# Antibody Fv variants against an isomerase

The target is 1-(5-phosphoribosyl)-5-((5-phosphoribosylamino)methylideneamino)imidazole-4-carboxamide isomerase, or possibly one domain of it.

Target sequence: MIPSRVEAKQQSRVLLLQYPDGTSHELSFEYLRVLSPSAEVQGHGKPILQFGKKNVLLKGVEQAGNYALKLVFDDGHDSGLYTWDYLRKLCVEKELLWQRYLNDLNKAGRSR

Starting Fv, numbered sequentially along each chain: VH: QVQLVQSGAEVKKPGSSVKVSCKASGYTFTRDIIHWVRQAPGQGLEWMGIILILQGITYYNQRFKGRVTITADESTSTAYMELSSLRSEDTAVYYCAREILSKQAFAYWGQGTLVTVSS VL: DIVMTQTPLSLSVTPGQPASISCRSSQSVLLLNGNTSLHWYLQKPGQSPQLLIYKASNRYSGVPDRFSGSGSGTDFTLKISRVEAEDVGVYYCMQDALFPYTFGQGTKLEIK

The predicted pose of the binder on its target:
């Protein structure tokens, strides 16, 4: 499902996704950054914990074909290609994935 | 000097499978987006599918109903297209093509691989 | 599926004269970001297709300025201001706004 609107809100540090069914979701830039679908984050099936990303900004949002967004972060990370399917998963599973991330940080003794 | 070099022509029997390779040069393969397009003799172009190599994500033209599988091997900079349960109407030239993200278009094409399906 | 309809299917042109090829899509090929996902390819005899025009109106590198693309919505045109012998081949429009990606039937250009 492709969003009807995508807006980067720099003050609140969220990406707004609005869908044709009238639903909308806000994904924080931190959440998007730490769950980036890039090799440097996803590893070879063993995700690499990202930390210290609480204040990351989104420098660019570029549409990639009809199938994805390329997100460019101010920490230099630009290798994440977020498919519409993946963005939908991030919206629907937000609470679960965010809590799992926080638990992983705590276990590693790391901070946001 | 970006080049896509495909494997050679093949003759196959109905019901078998074919796997066509597409080797990229130019050291950008990891972030490449590779498409497969075929052209039956005397006919137009038909899009078969796409692979986002970095993400390992594929999308297929549903008319092939799971007969097509697209893969990549980053260590050899090679993409593959496998078409199973071959029929005579699958006789075609098969092309790989590279999308450059900023242009959203197929800027580089392989030379094509003729696959002939006959009994 | 988006159907791409080209007219004419065949065109015979005296060298030095203009040529015009029409492409109509069955629905909009506009992306969320406002870009038009409509491209033109030339397949010369015995060769692979080559990109001529991307995003409706942008000439690809090395394409002579006698080629131009225009249009919006569902109606698109490729023009050749002065046809040369090297322009012989089959011209295809293509959309990549929605999966599956689709091509027009092709327009064969010949020299009189």
């Amino acid at each position: 499902m492709i969003p009807s609107r995508v807006e980067a809100k720099q003050q609140s540090r969220v990406l707004l996704l609005q869908y044709p069914d009238g639903t909308s979701h806000e994904l924080s830039f931190e959440y998007l950054r730490v769950l980036s679908p890039s090799a440097e984050v996803q590893g070879h099936g063993k995700p690499i914990l990202q930390f210290g990303k609480k204040n990351v900004l989104l420098k660019g949002v570029e549409q990639a074909g009809n199938y994805a967004l390329k997100l460019v972060f101010d920490d230099g990370h630009d290798s994440g290609l977020y498919t519409w399917d993946y963005l939908r998963k991030l919206c629907v599973e937000k609470e679960l994935l965010w809590q799992r991330y926080l638990n992983d940080l705590n276990k590693a003794g790391r901070s946001r | 000097q970006v080049q896509l070099v495909q494997s050679g022509a093949e003759v196959k029997k109905p019901g078998s499978s074919v796997k066509v390779s597409c080797k990229a040069s130019g050291y950008t393969f990891t972030r490449d987006i590779i498409h497969w397009v075929r052209q039956a003799p005397g006919q137009g172009l038909e899009w078969m599918g796409i692979i986002l190599i970095l993400q390992g994500i594929t999308y297929y033209n549903q008319r092939f109903k799971g007969r097509v599988t697209i893969t990549a091997d980053e260590s050899t900079s090679t993409a593959y297209m496998e078409l199973s349960s071959l029929r005579s109407e699958d006789t075609a030239v098969y092309y790989c093509a590279r999308e450059i993200l900023s242009k959203q278009a197929f800027a580089y094409w392989g030379q094509g691989t003729l696959v002939t399906v006959s009994s | 599926d988006i159907v791409m309809t080209q007219t004419p299917l065949s065109l015979s042109v005296t060298p030095g004269q203009p040529a015009s090829i029409s492409c109509r899509s069955s629905q909009s090929v506009l992306l969320l970001n406002g870009n038009t996902s409509l491209h033109w390819y030339l397949q010369k005899p015995g060769q692979s297709p080559q990109l001529l025009i991307y995003k409706a109106s942008n000439r690809y590198s090395g394409v002579p300025d006698r080629f131009s693309g225009s249009g919006s919505g569902t109606d698109f045109t490729l023009k050749i201001s002065r046809v040369e012998a090297e322009d012989v081949g089959v011209y295809y429009c293509m959309q990549d706004a929605l999966f599956p990606y689709t091509f027009g039937q092709g327009t064969k250009l010949e020299i009189k």

All structures and binding outcomes here are predictions, with no affinity measurements behind them.

1. VH R31 forms a salt bridge with target D78, VH L54 lies against target A39 and S79, and VL L31 meets target Q63 and N66. What does VH R31Y/L54A with VL L31N do? It is predicted to weaken binding greatly, so the starting design remains the baseline. No reliable pose emerges. Losing a charge pair and two nonpolar contacts together may be too costly.

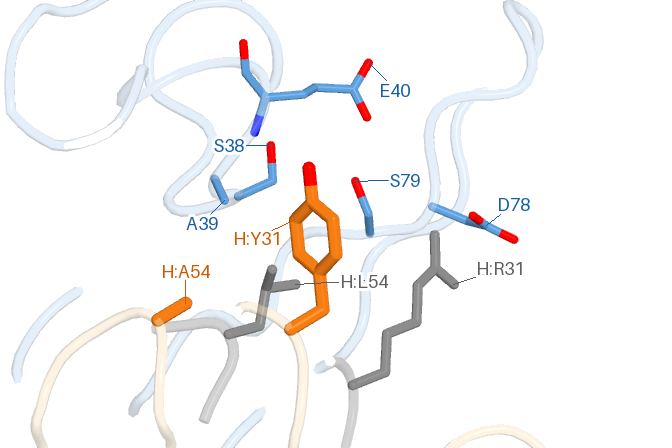
VH R31Y/L54A near target A39, D78 and S79, with old side chains gray, new ones orange and target residues blue. Here and below, any dashes link polar atoms that lie close in one sampled model; the text counts only contacts that most of the models share.

2. How does VH L52Q with VL L31Y/L32N fare, given that these leucines touch target Y67, target Q63 and N66, and target V6, respectively? The mutant is far inferior by the score. Its placement is uncertain, but more polar side chains probably serve these contacts less well than leucine.

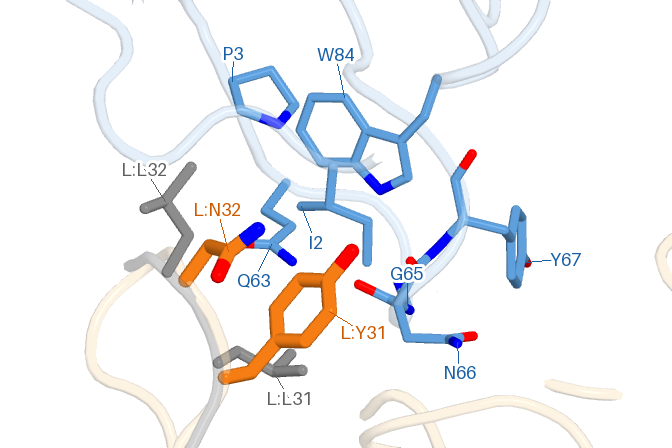
VL L31Y/L32N overlaid on the baseline pose, near target Q63, N66 and W84.

3. VH Q104 rests against target G65. What follows from VH Q104G? The replacement is computed to be unfavorable. The complex cannot be modelled with confidence, though glycine plausibly gives up the contact and loosens CDR-H3.

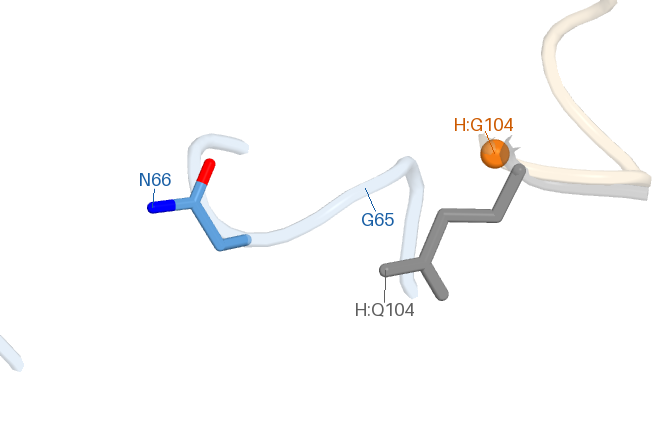
VH Q104G beside target G65 and N66.

4. VH L101 contacts target A64 and L81, VL L31 contacts target Q63 and N66, and VL F99 contacts target Y67. What is the effect of VH L101F with VL L31E/F99Y? Binding is predicted to weaken. With no dependable pose, added bulk and a new charge are both possible causes.

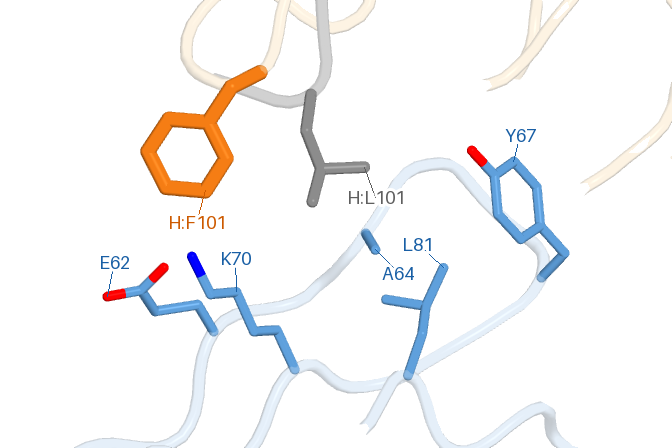
VH L101F overlaid on the baseline pose, near target A64, Y67 and L81.

5. In CDR-L1, VL N33 lies against target Q63 and makes a backbone hydrogen bond to it. How does VL N33G compare? It is far inferior by the score. The new contacts are unresolved, but glycine may leave the loop too flexible to hold that bond.

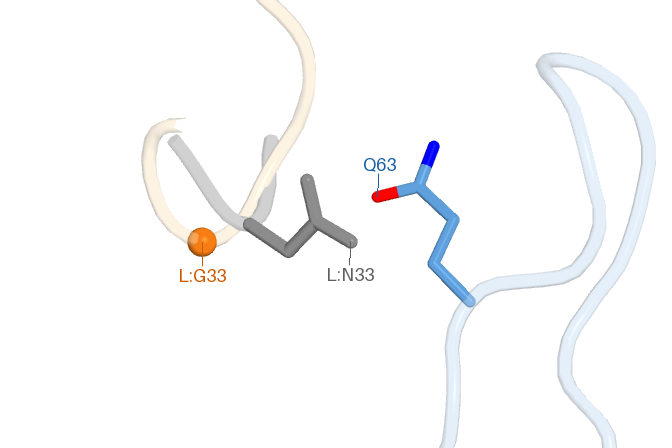
VL N33G overlaid on the baseline pose, beside target Q63.

6. What if the same neighbor of target Q63 grows larger, as in VL N33Y? This is computed to be strongly unfavorable. Again there is no trustworthy pose. Since both glycine and tyrosine lose, the site likely suits the size and polarity of asparagine.

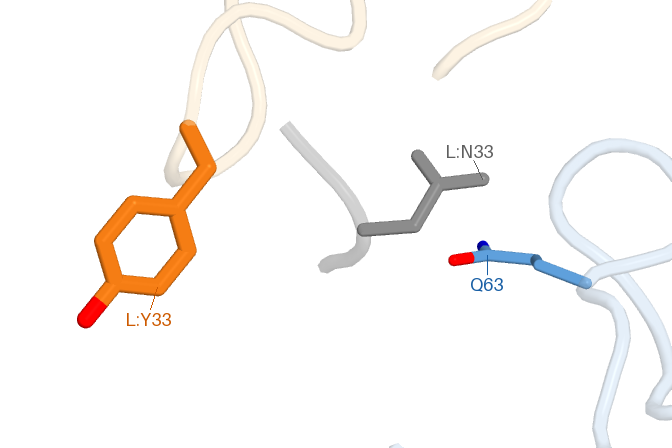
VL N33Y overlaid on the baseline pose, beside target Q63.

7. VH I50, in CDR-H2, presses against target Y67. What comes of VH I50F? It is predicted to weaken binding sharply. The bound arrangement is unclear, but a rigid ring may crowd a tyrosine that several binder residues already surround.

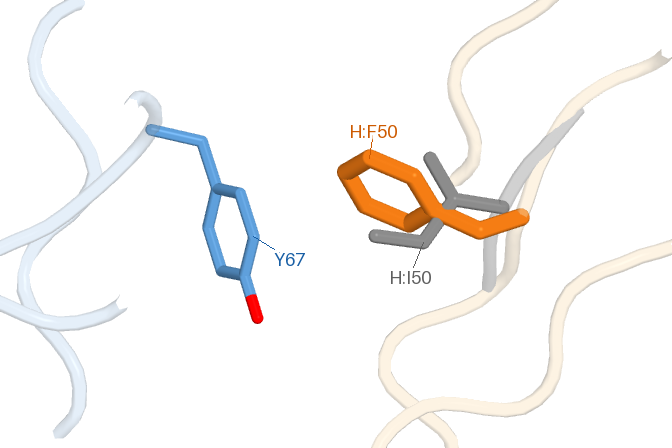
VH I50F overlaid on the baseline pose, beside target Y67.

8. VL D96, in CDR-L3, only grazes target N66. What does VL D96G do? The mutant is far superior by the score and becomes the baseline. Glycine also makes little contact, but VH I57 now meets target T83 and VL L32 meets target W84. Removing a carboxylate that is costly to shield from water may let the Fv settle more closely.

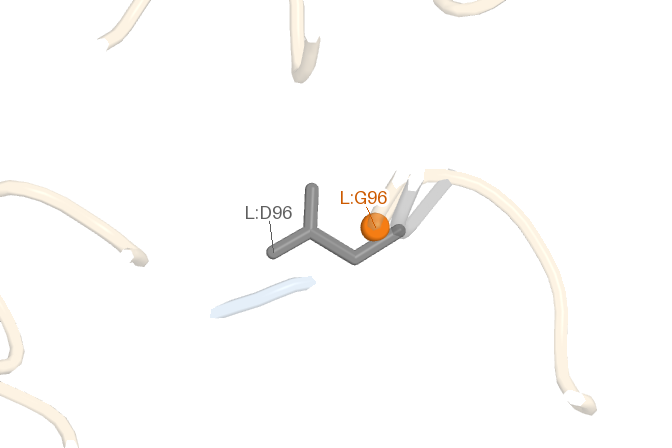
VL D96G, with no target residue near enough to be drawn.

9. VH L54 now touches target S38, A39 and S79, VL L98 skims target N66, and VL F99 lies against target N66 and Y67. How does VH L54A with VL L98E/F99M fare? It is predicted to strengthen binding, and all three replacements enter the baseline. VH A54 has no stable contact, VL E98 stays marginal, and VL M99 keeps only target Y67. VL G96 gains a backbone hydrogen bond to target N66, while packing is lost between VL L32 and target W84 and between VL Y101 and target N66. Flexible methionine may make room for the new bond, although no replacement is tested alone.

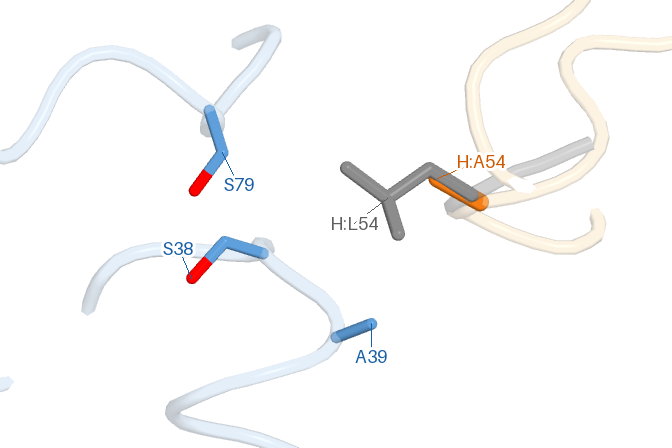
VH L54A beside target S38, A39 and S79.

10. In this baseline, VL L32 makes a backbone hydrogen bond to target Q63. What happens with VL L32N alone? It is computed to be highly unfavorable. Asparagine scarcely reaches target Q63, which suggests that the nonpolar side chain helps position the backbone. The same effect could contribute to mutant 2.

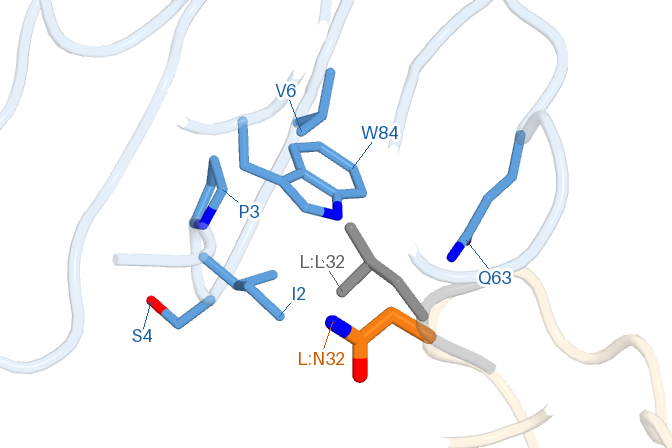
VL L32N among target P3, V6, Q63 and W84.

11. VH R31 pairs with target D78 and touches target S79, VL E98 brushes target N66, and VL M99 rests on target Y67. Where does VH R31G with VL E98A/M99F stand? It is about level by the score, and the baseline is kept. VH G31 has no lasting contact and VL A98 remains peripheral. VL F99 and Y101 regain packing against target N66, while the VL G96 bond disappears. Either gains offset losses or the salt bridge is worth little.

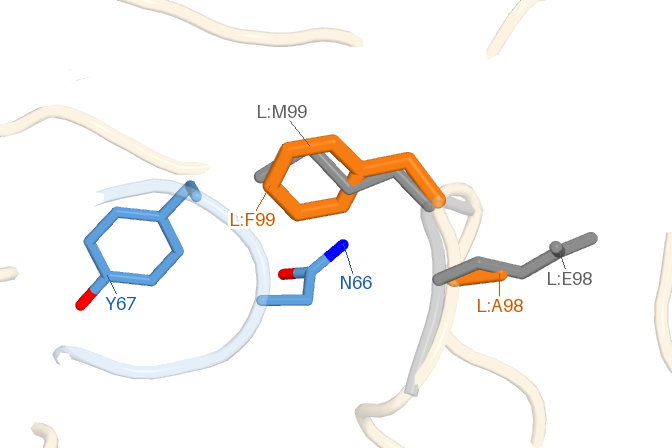
VL E98A/M99F near target N66 and Y67.

12. VL Y101 hydrogen-bonds to target N66. What is the result of VL Y101H? Predicted binding is much weaker. Histidine hardly contacts target N66 and the VL G96 bond is also lost, although VH I33 and Q104 gain contacts. The shorter side chain probably cannot reach as far as the tyrosine hydroxyl.

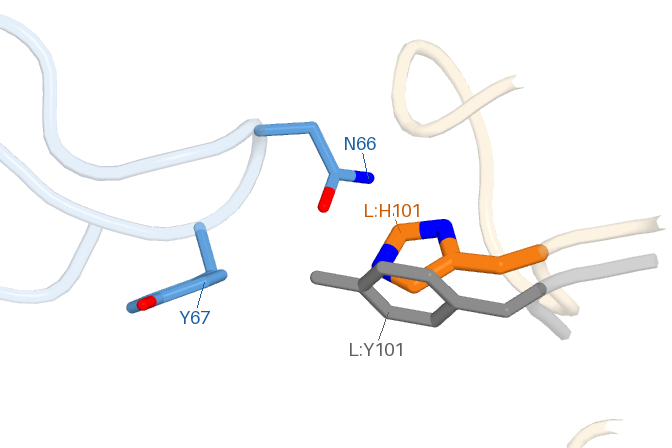
VL Y101H near target N66 and Y67.

13. VL L31 spans target Q63, G65 and N66. How does VL L31Y perform by itself? The mutant is inferior by the score. Tyrosine keeps target Q63 and G65 but loses N66, and VL N33 stops packing against target Q63. Despite new VH contacts with target L81 and G65, the larger ring seems to disturb the fit of CDR-L1.

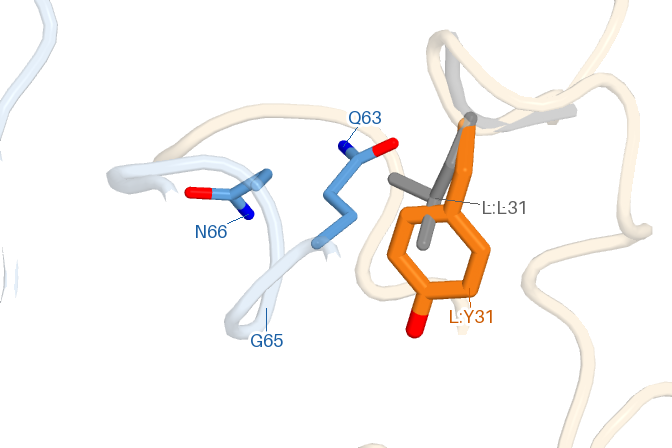
VL L31Y beside target Q63, G65 and N66.

14. VH Q104 still sits against target G65. What does VH Q104T bring? It is computed to be very unfavorable. Threonine keeps that contact, but VH L101 loses target A64 and VL L31 loses target Q63, while packing is gained at target N66 and Y67. Together with the glycine result, this suggests that the length of glutamine helps seat the neighboring residues.

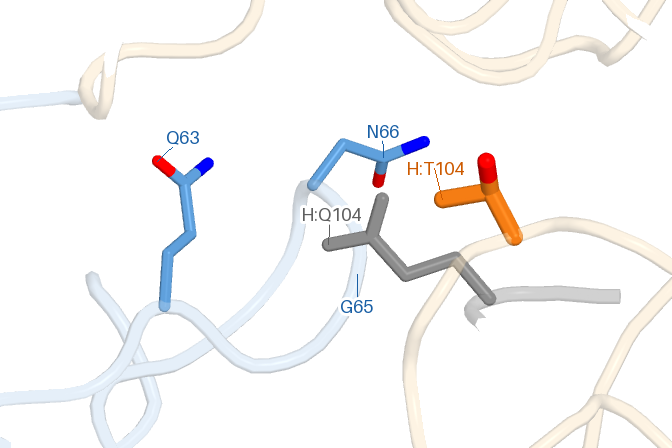
VH Q104T near target Q63, G65 and N66.

15. VH I33, in CDR-H1, makes only glancing contact with target Y67 and L81. What follows from VH I33P? It is predicted to strengthen binding and joins the baseline. Proline itself just brushes target Y67. However, the VH A54 backbone now hydrogen-bonds to target Q42, and VH Q104 to the backbone of target Q63, while VL L31 loses target Q63. Proline may act indirectly, by restricting the shape of the VH loops.

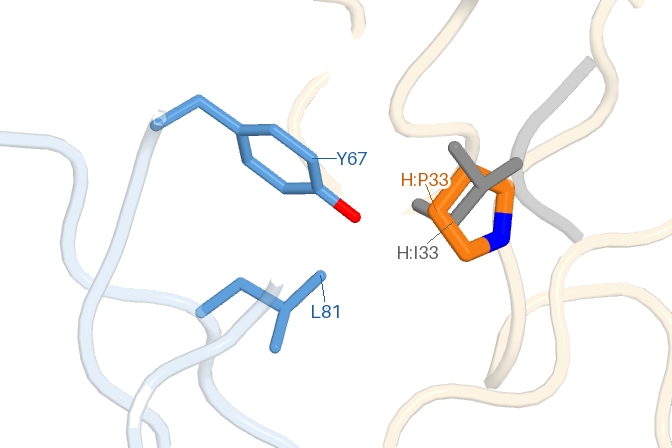
VH I33P near target Y67 and L81.

16. VH Y59 lightly touches target Y67 and T83, VL L31 covers target G65 and N66, and VL Y101 hydrogen-bonds to target N66. How does VH Y59E with VL L31F/Y101A compare? It is far inferior by the score and is not kept. No convincing pose results. Mutants 12 and 13 make both VL replacements plausible causes, but their effects cannot be separated from that of the new charge.

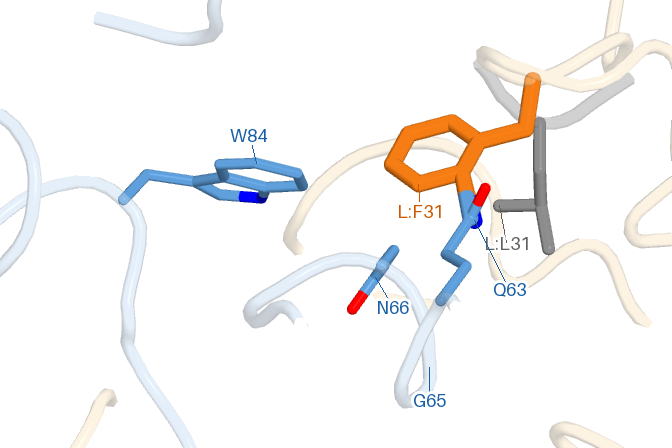
VL L31F near target Q63, G65, N66 and W84.

The best design overall is mutant 15, which carries VH I33P/L54A and VL D96G/L98E/F99M. It is far superior to the start by the score, and its interface is modelled with confidence.

Final sequence: VH: QVQLVQSGAEVKKPGSSVKVSCKASGYTFTRDPIHWVRQAPGQGLEWMGIILIAQGITYYNQRFKGRVTITADESTSTAYMELSSLRSEDTAVYYCAREILSKQAFAYWGQGTLVTVSS VL: DIVMTQTPLSLSVTPGQPASISCRSSQSVLLLNGNTSLHWYLQKPGQSPQLLIYKASNRYSGVPDRFSGSGSGTDFTLKISRVEAEDVGVYYCMQGAEMPYTFGQGTKLEIK

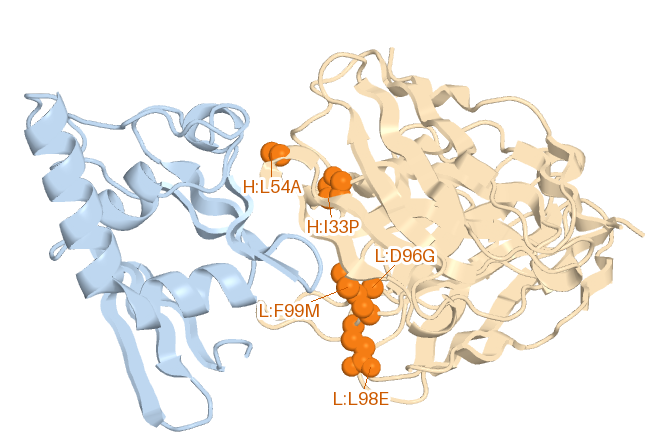
The whole final complex, with the target pale blue, the binder pale orange and side chains that differ from the start as orange spheres.

The predictions favor a binder that grips the target from Q63 to Y67. Around target Y67, they favor aliphatic side chains at VH I50 and L52 and methionine or phenylalanine at VL 99, while VH E99, never varied, supplies a hydrogen bond. Target N66 is best served by the long reach of VL Y101 and by glycine at VL 96. Along target Q63 to G65, the preferred residues are leucine at VL 31, VL 32 and VH 101, asparagine at VL 33 and glutamine at VH 104. The evidence for VH L52, VH L101 and VL 99 comes only from combined replacements.

At the margins, the predictions favor proline at VH 33 and accept alanine at VH 54. They argue against aspartate at VL 96, against aromatic rings at VH 50, VL 31 and VL 33, against asparagine at VL 32, and against shortening VL N33, VL Y101 or VH Q104.